Mutating a minibinder against a Wizardvirus minor tail protein

The starting design was a 78-residue minibinder that rested three helices and a connecting loop against the minor tail protein of Wizardvirus. All structures and binding effects described here were predicted by computation, and none was measured.

Target sequence: MTQQPTVGRIVHYQSYGTPGGEYPPEPRAAIITEVNYTVDLEAMVQAGIDGEYVQDADGARFEPRTGPWIPIEELPKKPVVSVCVINPTGLFFKQGLPFAEEPTPGHWNWPPRTDTITVHTITDNDSTAEKIQRDQQRRMGRYTR

Starting design: MRLSVREKVRLIRMALALDQGEFPLLALRALAEVARPEDPEFAEQIERVIRKYEQREDAGGPLADPDDVAEEAIRVVQ

Structure prediction before any mutation:
């Protein structure tokens, strides 16, 4: 995921379809209401961090099989999103949704990109200023003021 | 390549504890993904639990309770 989620962004939430197939999974419009950070278990595994979660009178910590104890706040984190889902029949809320690049039930994704003009404008970095210059030359045909 | 029942229970409890009760289904999904290379059957068992609770939420049911989710996941792998 290359874009960062922020509160207020419009995204898609992919609903589950019915088990019998009467209704297929469908994208729903959703608005990000909260961005949280949760422990990134995949990053822990890739870093070789395995052990036990411990909570006692002194607080919460992670005790790896080898190495020093790790405060929970120092474990790897990743962003997770909560949303308000907009259905035709009303609003409801989902908390702690994972991201997927493609529509996936129970995940959120960025809306499909079908705007080829926006993509070209971003990659054409001769850019708003050059386009304005060309338009002015075409329209005005004139000089200084 | 597969995990013992004791290790599966340990991993379920660890994942949910690290989540601190905030997003239990997200925690289980992360566990399923990290476990899939070693034990795809375990990952599938966990995904079935996730789907059960997510479908209830999508139908207007209550948010998944972390304790219920933990008990269900542990039951499924035993």
């Amino acid at each position: 995921m290359t874009q960062q989620p922020t509160v207020g962004r419009i995204v898609h939430y992919q609903s589950y379809g019915t088990p019998g197939g009467e209704y297929p999974p469908e994208p729903r419009a959703a608005i990000i209401t909260e961005v949280n950070y949760t422990v990134d278990l995949e990053a822990m595994v890739q870093a070789g961090i395995d052990g036990e979660y411990v909570q006692d009178a002194d607080g919460a910590r992670f005790e790896p099989r080898t190495g020093p104890w790790i405060p929970i706040e120092e474990l790897p984190k990743k962003p997770v999103v909560s949303v308000c889902v907009i259905n035709p029949t009303g609003l409801f809320f989902k908390q702690g949704l994972p991201f997927a690049e493609e529509p996936t039930p129970g995940h959120w994704n960025w809306p499909p990109r079908t705007d080829t003009i926006t993509v070209h404008t971003i990659t054409d970095n001769d850019s708003t200023a050059e386009k304005i210059q060309r338009d002015q030359q075409r329209r005005m045909g004139r000089y200084t003021r | 390549m597969r995990l013992s029942v004791r290790e599966k229970v340990r991993l379920i409890r660890m994942a949910l504890a690290l989540d601190q009760g905030e997003f239990p289904l997200l925690a289980l999904r992360a566990l399923a993904e990290v476990a899939r290379p070693e034990d795809p059957e375990f990952a599938e068992q966990i995904e079935r639990v996730i789907r059960k609770y997510e479908q209830r939420e999508d139908a207007g049911g209550p948010l998944a309770d972390p304790d219920d989710v933990a008990e269900e996941a542990i039951r499924v792998v035993q």

On binder helix 1, R10 formed salt bridges with target D50 and E52, while M14 and A17 lay against target F62 and Y53, respectively. The binder's loop residue F23 covered target N36, V80, Q95 and G96. Helix 2 leaned on target L41 and P98, and helix 3 ran past target Y16, pairing its acidic E57 and D58 with target K94. Below, residues belong to the binder unless marked as the target's.

1. M14->V, Q20->V and D58->H together ranked far lower than the starting design. M14 had touched target F62, loop residue Q20 had made little contact, and D58 had bonded to target Y13 and K94. The variant could not be placed reliably on the target, so the cause remained unclear.

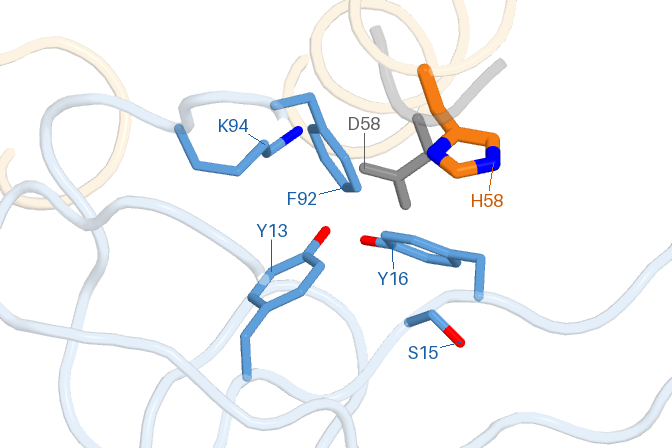
D58->H laid onto the earlier design's pose near target Y13 and K94, with the old side chain gray, the new one orange and target residues blue. Dashes in these pictures mark polar contacts in a single prediction; only those that persist from model to model count as bonds in the text.

2. D19->N, E22->Q and I50->V ranked higher and were carried forward. In the loop, D19 had only grazed target T38, whereas N19 settled against target T38 and V39 and hydrogen-bonded to the latter's backbone. Positions 22 and 50 made no lasting contact. The new bond or the reduced negative charge may have helped, but no mutation was tested alone.

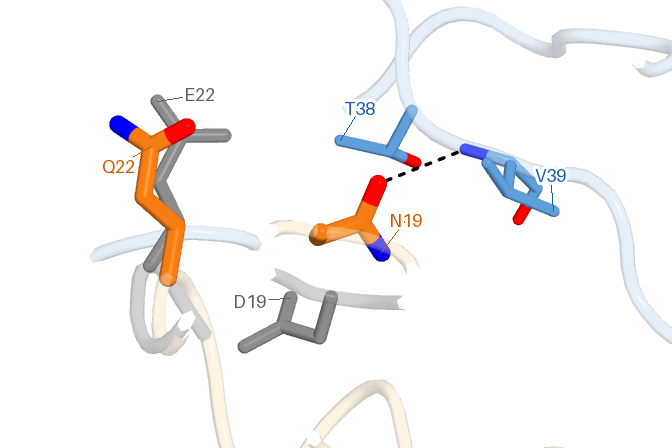
D19->N and E22->Q, with target T38 and V39.

3. R10->F, A15->L and L63->A were predicted to destabilize the complex greatly. L15 reached target L41 from helix 1, but F10 lost the salt bridges to target D50 and E52 and a hydrogen bond to the target G51 backbone. Loop residue A63 let go of target Q95. Removing a positive charge from an acidic patch was a plausible cause.

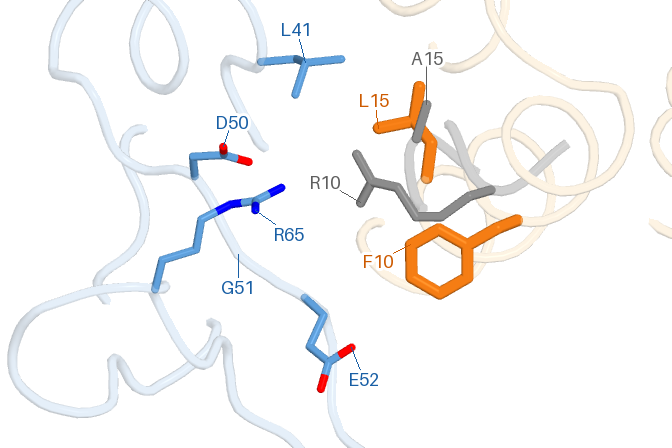
R10->F and A15->L, with target L41, D50, G51 and E52.

4. With R29->H and A30->S in helix 2, the design ranked higher and became the best design so far. H29 traded arginine's hydrogen bond to target Y16 for one to target H107 and stayed against target P98, a spot its compact ring may have suited. S30, like alanine, touched target L41. Elsewhere, E54 exchanged its bond to target Y16 for a salt bridge with target K94.

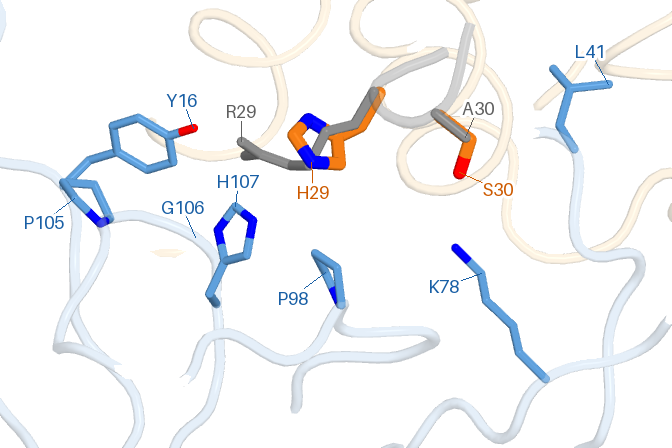
R29->H and A30->S, with target Y16, L41, P98 and H107.

5. Q20->N and Q55->E left the ranking about the same and were not kept. Position 20 lost only marginal contacts. On helix 3, E55 still touched target Y16 but gave up target P19 and a hydrogen bond to the target G17 backbone, suggesting that those two contacts mattered little.

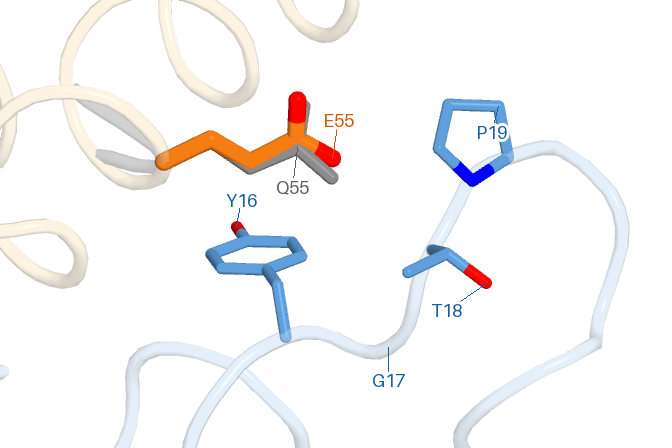
Q55->E beside target Y16, G17 and P19.

6. Q55->H and L63->H ranked level with the best design so far, which stayed in place. H55 retained only target Y16, while H63 added target F93 to its contact with target Q95. Several polar contacts elsewhere disappeared, so gains and losses may have cancelled.

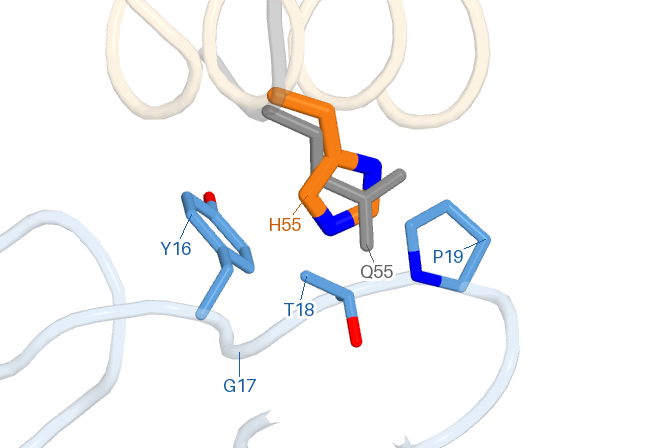
Q55->H beside target Y16, G17 and P19.

7. E7->R and N19->V made no appreciable difference to the ranking and were dropped. Position 7, on helix 1, only skimmed the target with either charge. V19 lost the hydrogen bond to the target V39 backbone, which argued against that bond being essential.

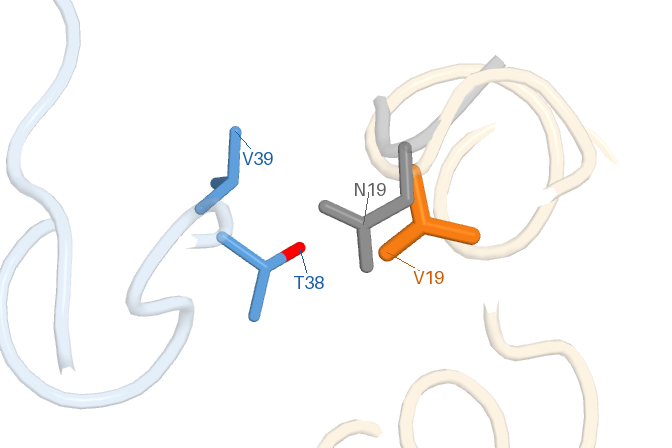
N19->V next to target T38 and V39.

8. The design with F23->W and H29->R ranked lower. The larger W23 covered the same target residues as phenylalanine. R29 regained its hydrogen bond to target Y16 but lost the one to target H107, along with contact with target P98. This fitted a preference for histidine, as design 4 suggested, though tryptophan's bulk could also have contributed.

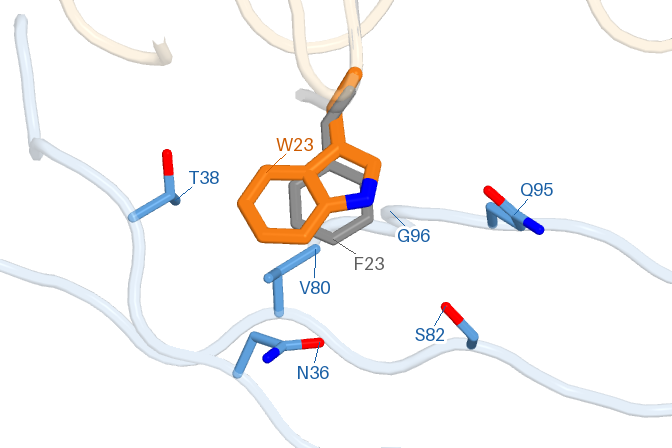
F23->W among target N36, T38, V80 and Q95.

9. L18->W, Q20->H and D58->E ranked far lower. In the loop, W18 left target M44 and reached target Y53, I72 and L75, while H20 made no stable contact. The longer E58 kept its hydrogen bonds but lost the salt bridge to target K94. M14 also came away from target F62, so the tryptophan may have crowded its neighbors.

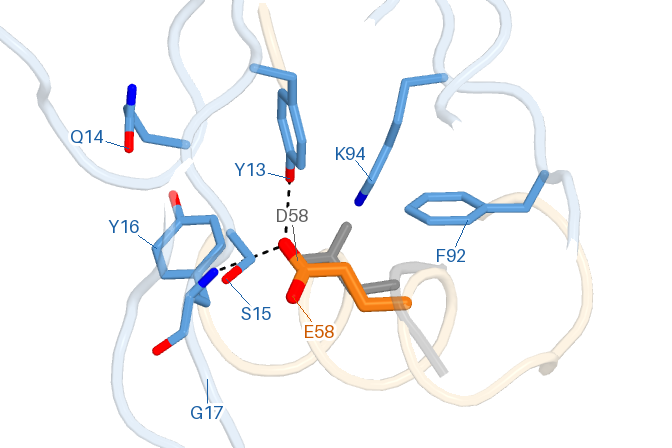
D58->E among target Y13, Y16, F92 and K94.

10. After M14->Y and Q55->R, the ranking was essentially unchanged, and neither was retained. Y14 lay against target F62 as methionine had. R55 kept target Y16 and P19 without the bond to target G17. Both sites appeared to accept other large side chains.

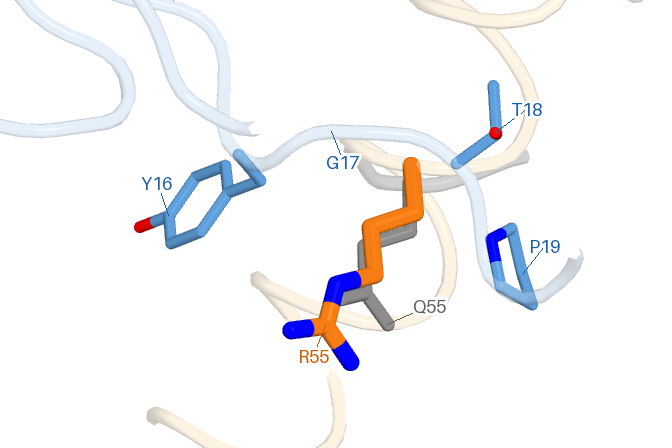
Q55->R beside target Y16, G17 and P19.

11. N19->V and D58->F ranked about even with the best design so far and were set aside. V19 again lost its bond to target V39. F58 gave up aspartate's hydrogen bonds and salt bridge but spread across target Y13, S15, G17, T18, N87 and F92. Aromatic packing may have compensated for the lost polar contacts.

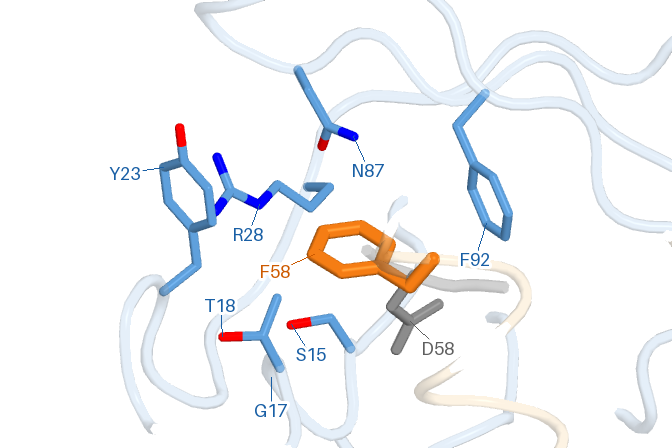
D58->F among target S15, G17, T18, N87 and F92.

12. L18->A and E54->G were predicted to stabilize the complex, and both were carried forward. A18 left target V39, M44 and F62 for target Y53, while M14 gained target L41 and Y53. On helix 3, G54 lost contact with target Y16 and the salt bridge to target K94, but its backbone still hydrogen-bonded to that lysine. Smaller side chains may have let the binder settle closer, although their effects were not separated.

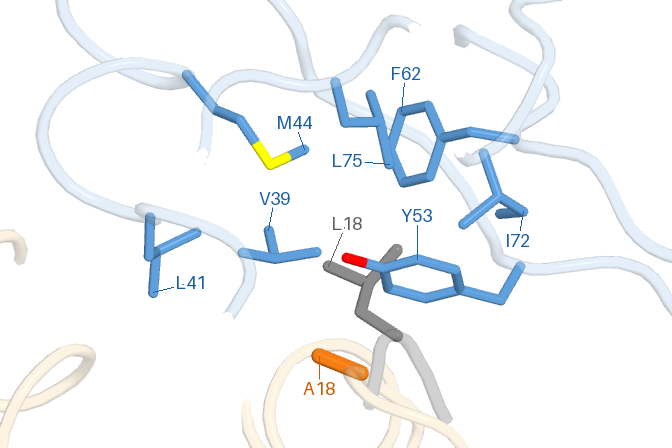
L18->A among target V39, M44, Y53 and F62.

13. Combining R10->Y, L26->A and D58->S gave a design that ranked far lower. Y10 kept the bond to target G51 but lost the salt bridges. On helix 2, A26 no longer reached target V80, and S58 made only a hydrogen bond to target K94. Any of these losses could have mattered, and the first echoed design 3.

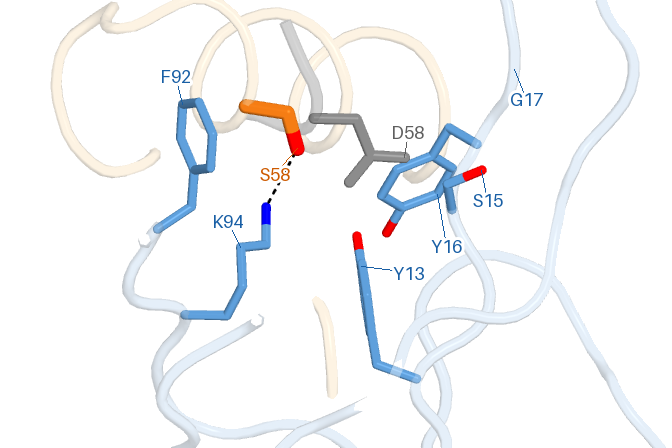
D58->S near target Y13, S15, Y16 and K94.

14. L26->I and E57->K were predicted to destabilize the complex severely. I26 touched target V80 and P98 just as leucine had, whereas K57 replaced a salt bridge to target K94 with a like charge. The charge reversal seemed the likelier cause, though a beta-branched isoleucine might also have disturbed helix 2.

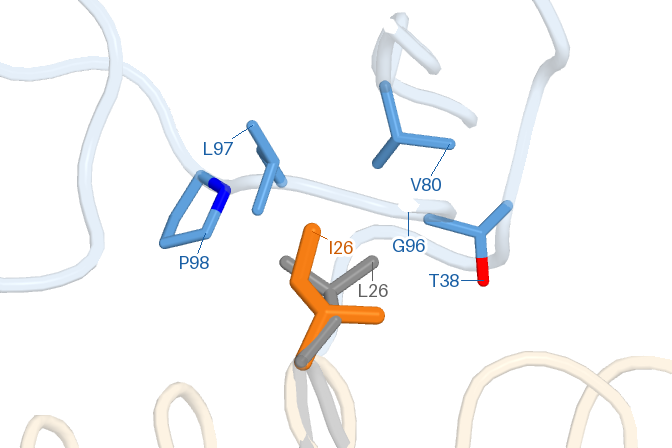
L26->I beside target V80 and P98.

15. F23->Y and S30->I ranked lower. Y23 added a hydrogen bond to target N36 and contact with target V80, and I30 extended from target L41 to target E42. However, M14 lost target L41 and F62, and R10 lost its bond to target G51. The extra bulk may have displaced helix 1.

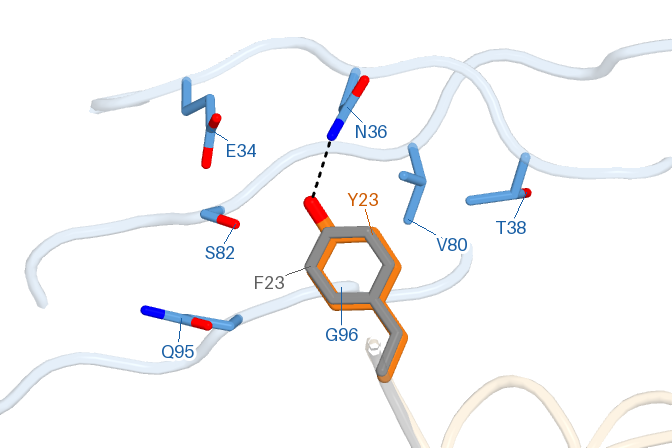
F23->Y among target N36, T38, V80 and Q95.

16. For A18->Y and E57->D, the prediction was a less stable complex. D57 preserved the salt bridge to target K94. Y18 reached widely across the hydrophobic patch around target M44 and F62, but M14 lost target L41 and R10 lost its bridge to target D50. As in design 9, a large ring here seemed to gain contacts at its neighbors' expense.

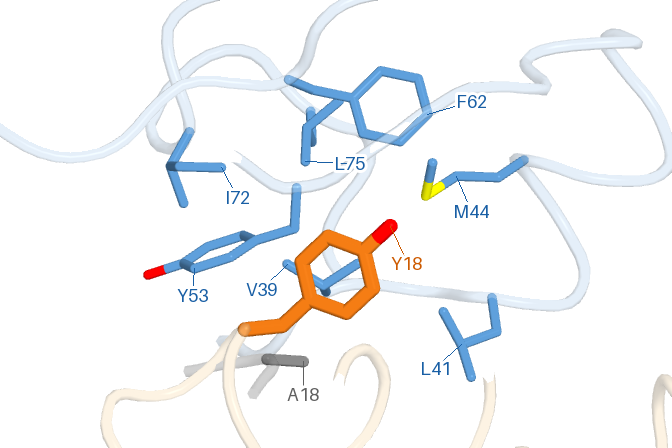
A18->Y among target L41, M44, Y53 and F62.

17. L11->S, N19->M and L31->R ranked lower than the best design so far. S11, on helix 1, lost a faint contact with target D50, and M19 only brushed target T38 and V39, without the hydrogen bond. On helix 2, R31 largely withdrew from target L41. Since valine had been tolerated at position 19, losing the two leucines may have mattered more, perhaps partly through the binder's own fold.

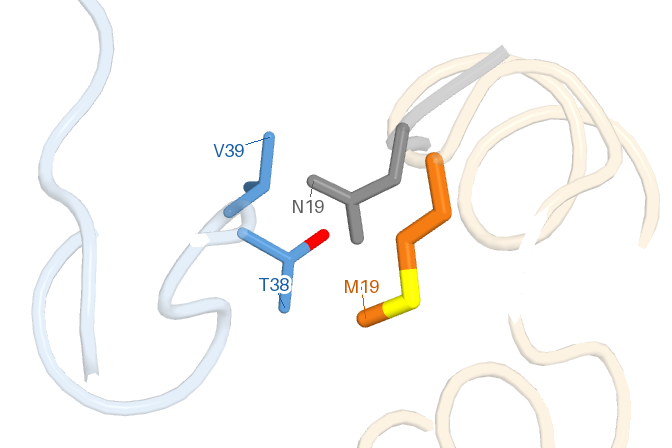
N19->M next to target T38 and V39.

Design 12 was the best overall. It carried L18->A, D19->N, E22->Q, R29->H, A30->S, I50->V and E54->G, ranked far higher than the start, and had a confidently predicted interface.

Final design: MRLSVREKVRLIRMALAANQGQFPLLALHSLAEVARPEDPEFAEQIERVVRKYGQREDAGGPLADPDDVAEEAIRVVQ

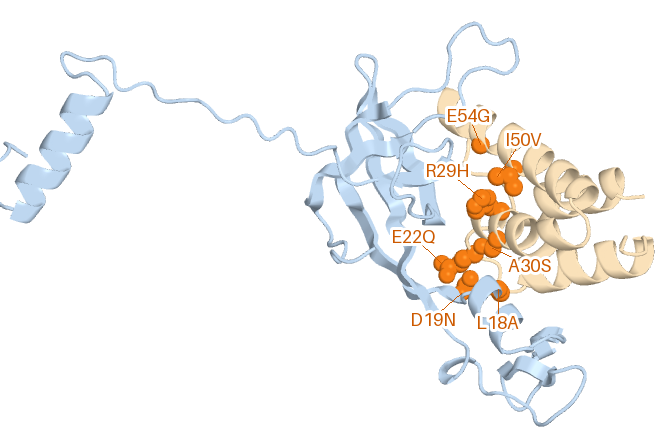
The whole final complex, with the target pale blue, the binder pale orange and side chains that differ from the start as orange spheres.

Because mutations always came in groups, preferences at single positions remained inferences. The predictions favored complementary charges at two sites: arginine at binder position 10 facing target D50 and E52, and an acidic residue at 57 facing target K94. They also favored moderately sized hydrophobic side chains, with M14 against target Y53 and F62, F23 over target N36 and Q95, L26 on target V80 and P98, and L31 and V34 on target L41.

The highest-ranked combination had small residues at 18 and 54, histidine at 29 beside target H107, and asparagine at 19, where valine was also tolerated. Position 58 accepted either aspartate's polar network or phenylalanine's broad packing, and position 55 accepted varied polar side chains. The predictions disfavored designs that removed the charge at 10, reversed it at 57, put a charge at 31, or placed larger rings at 18 or 23, even when those rings made more contacts.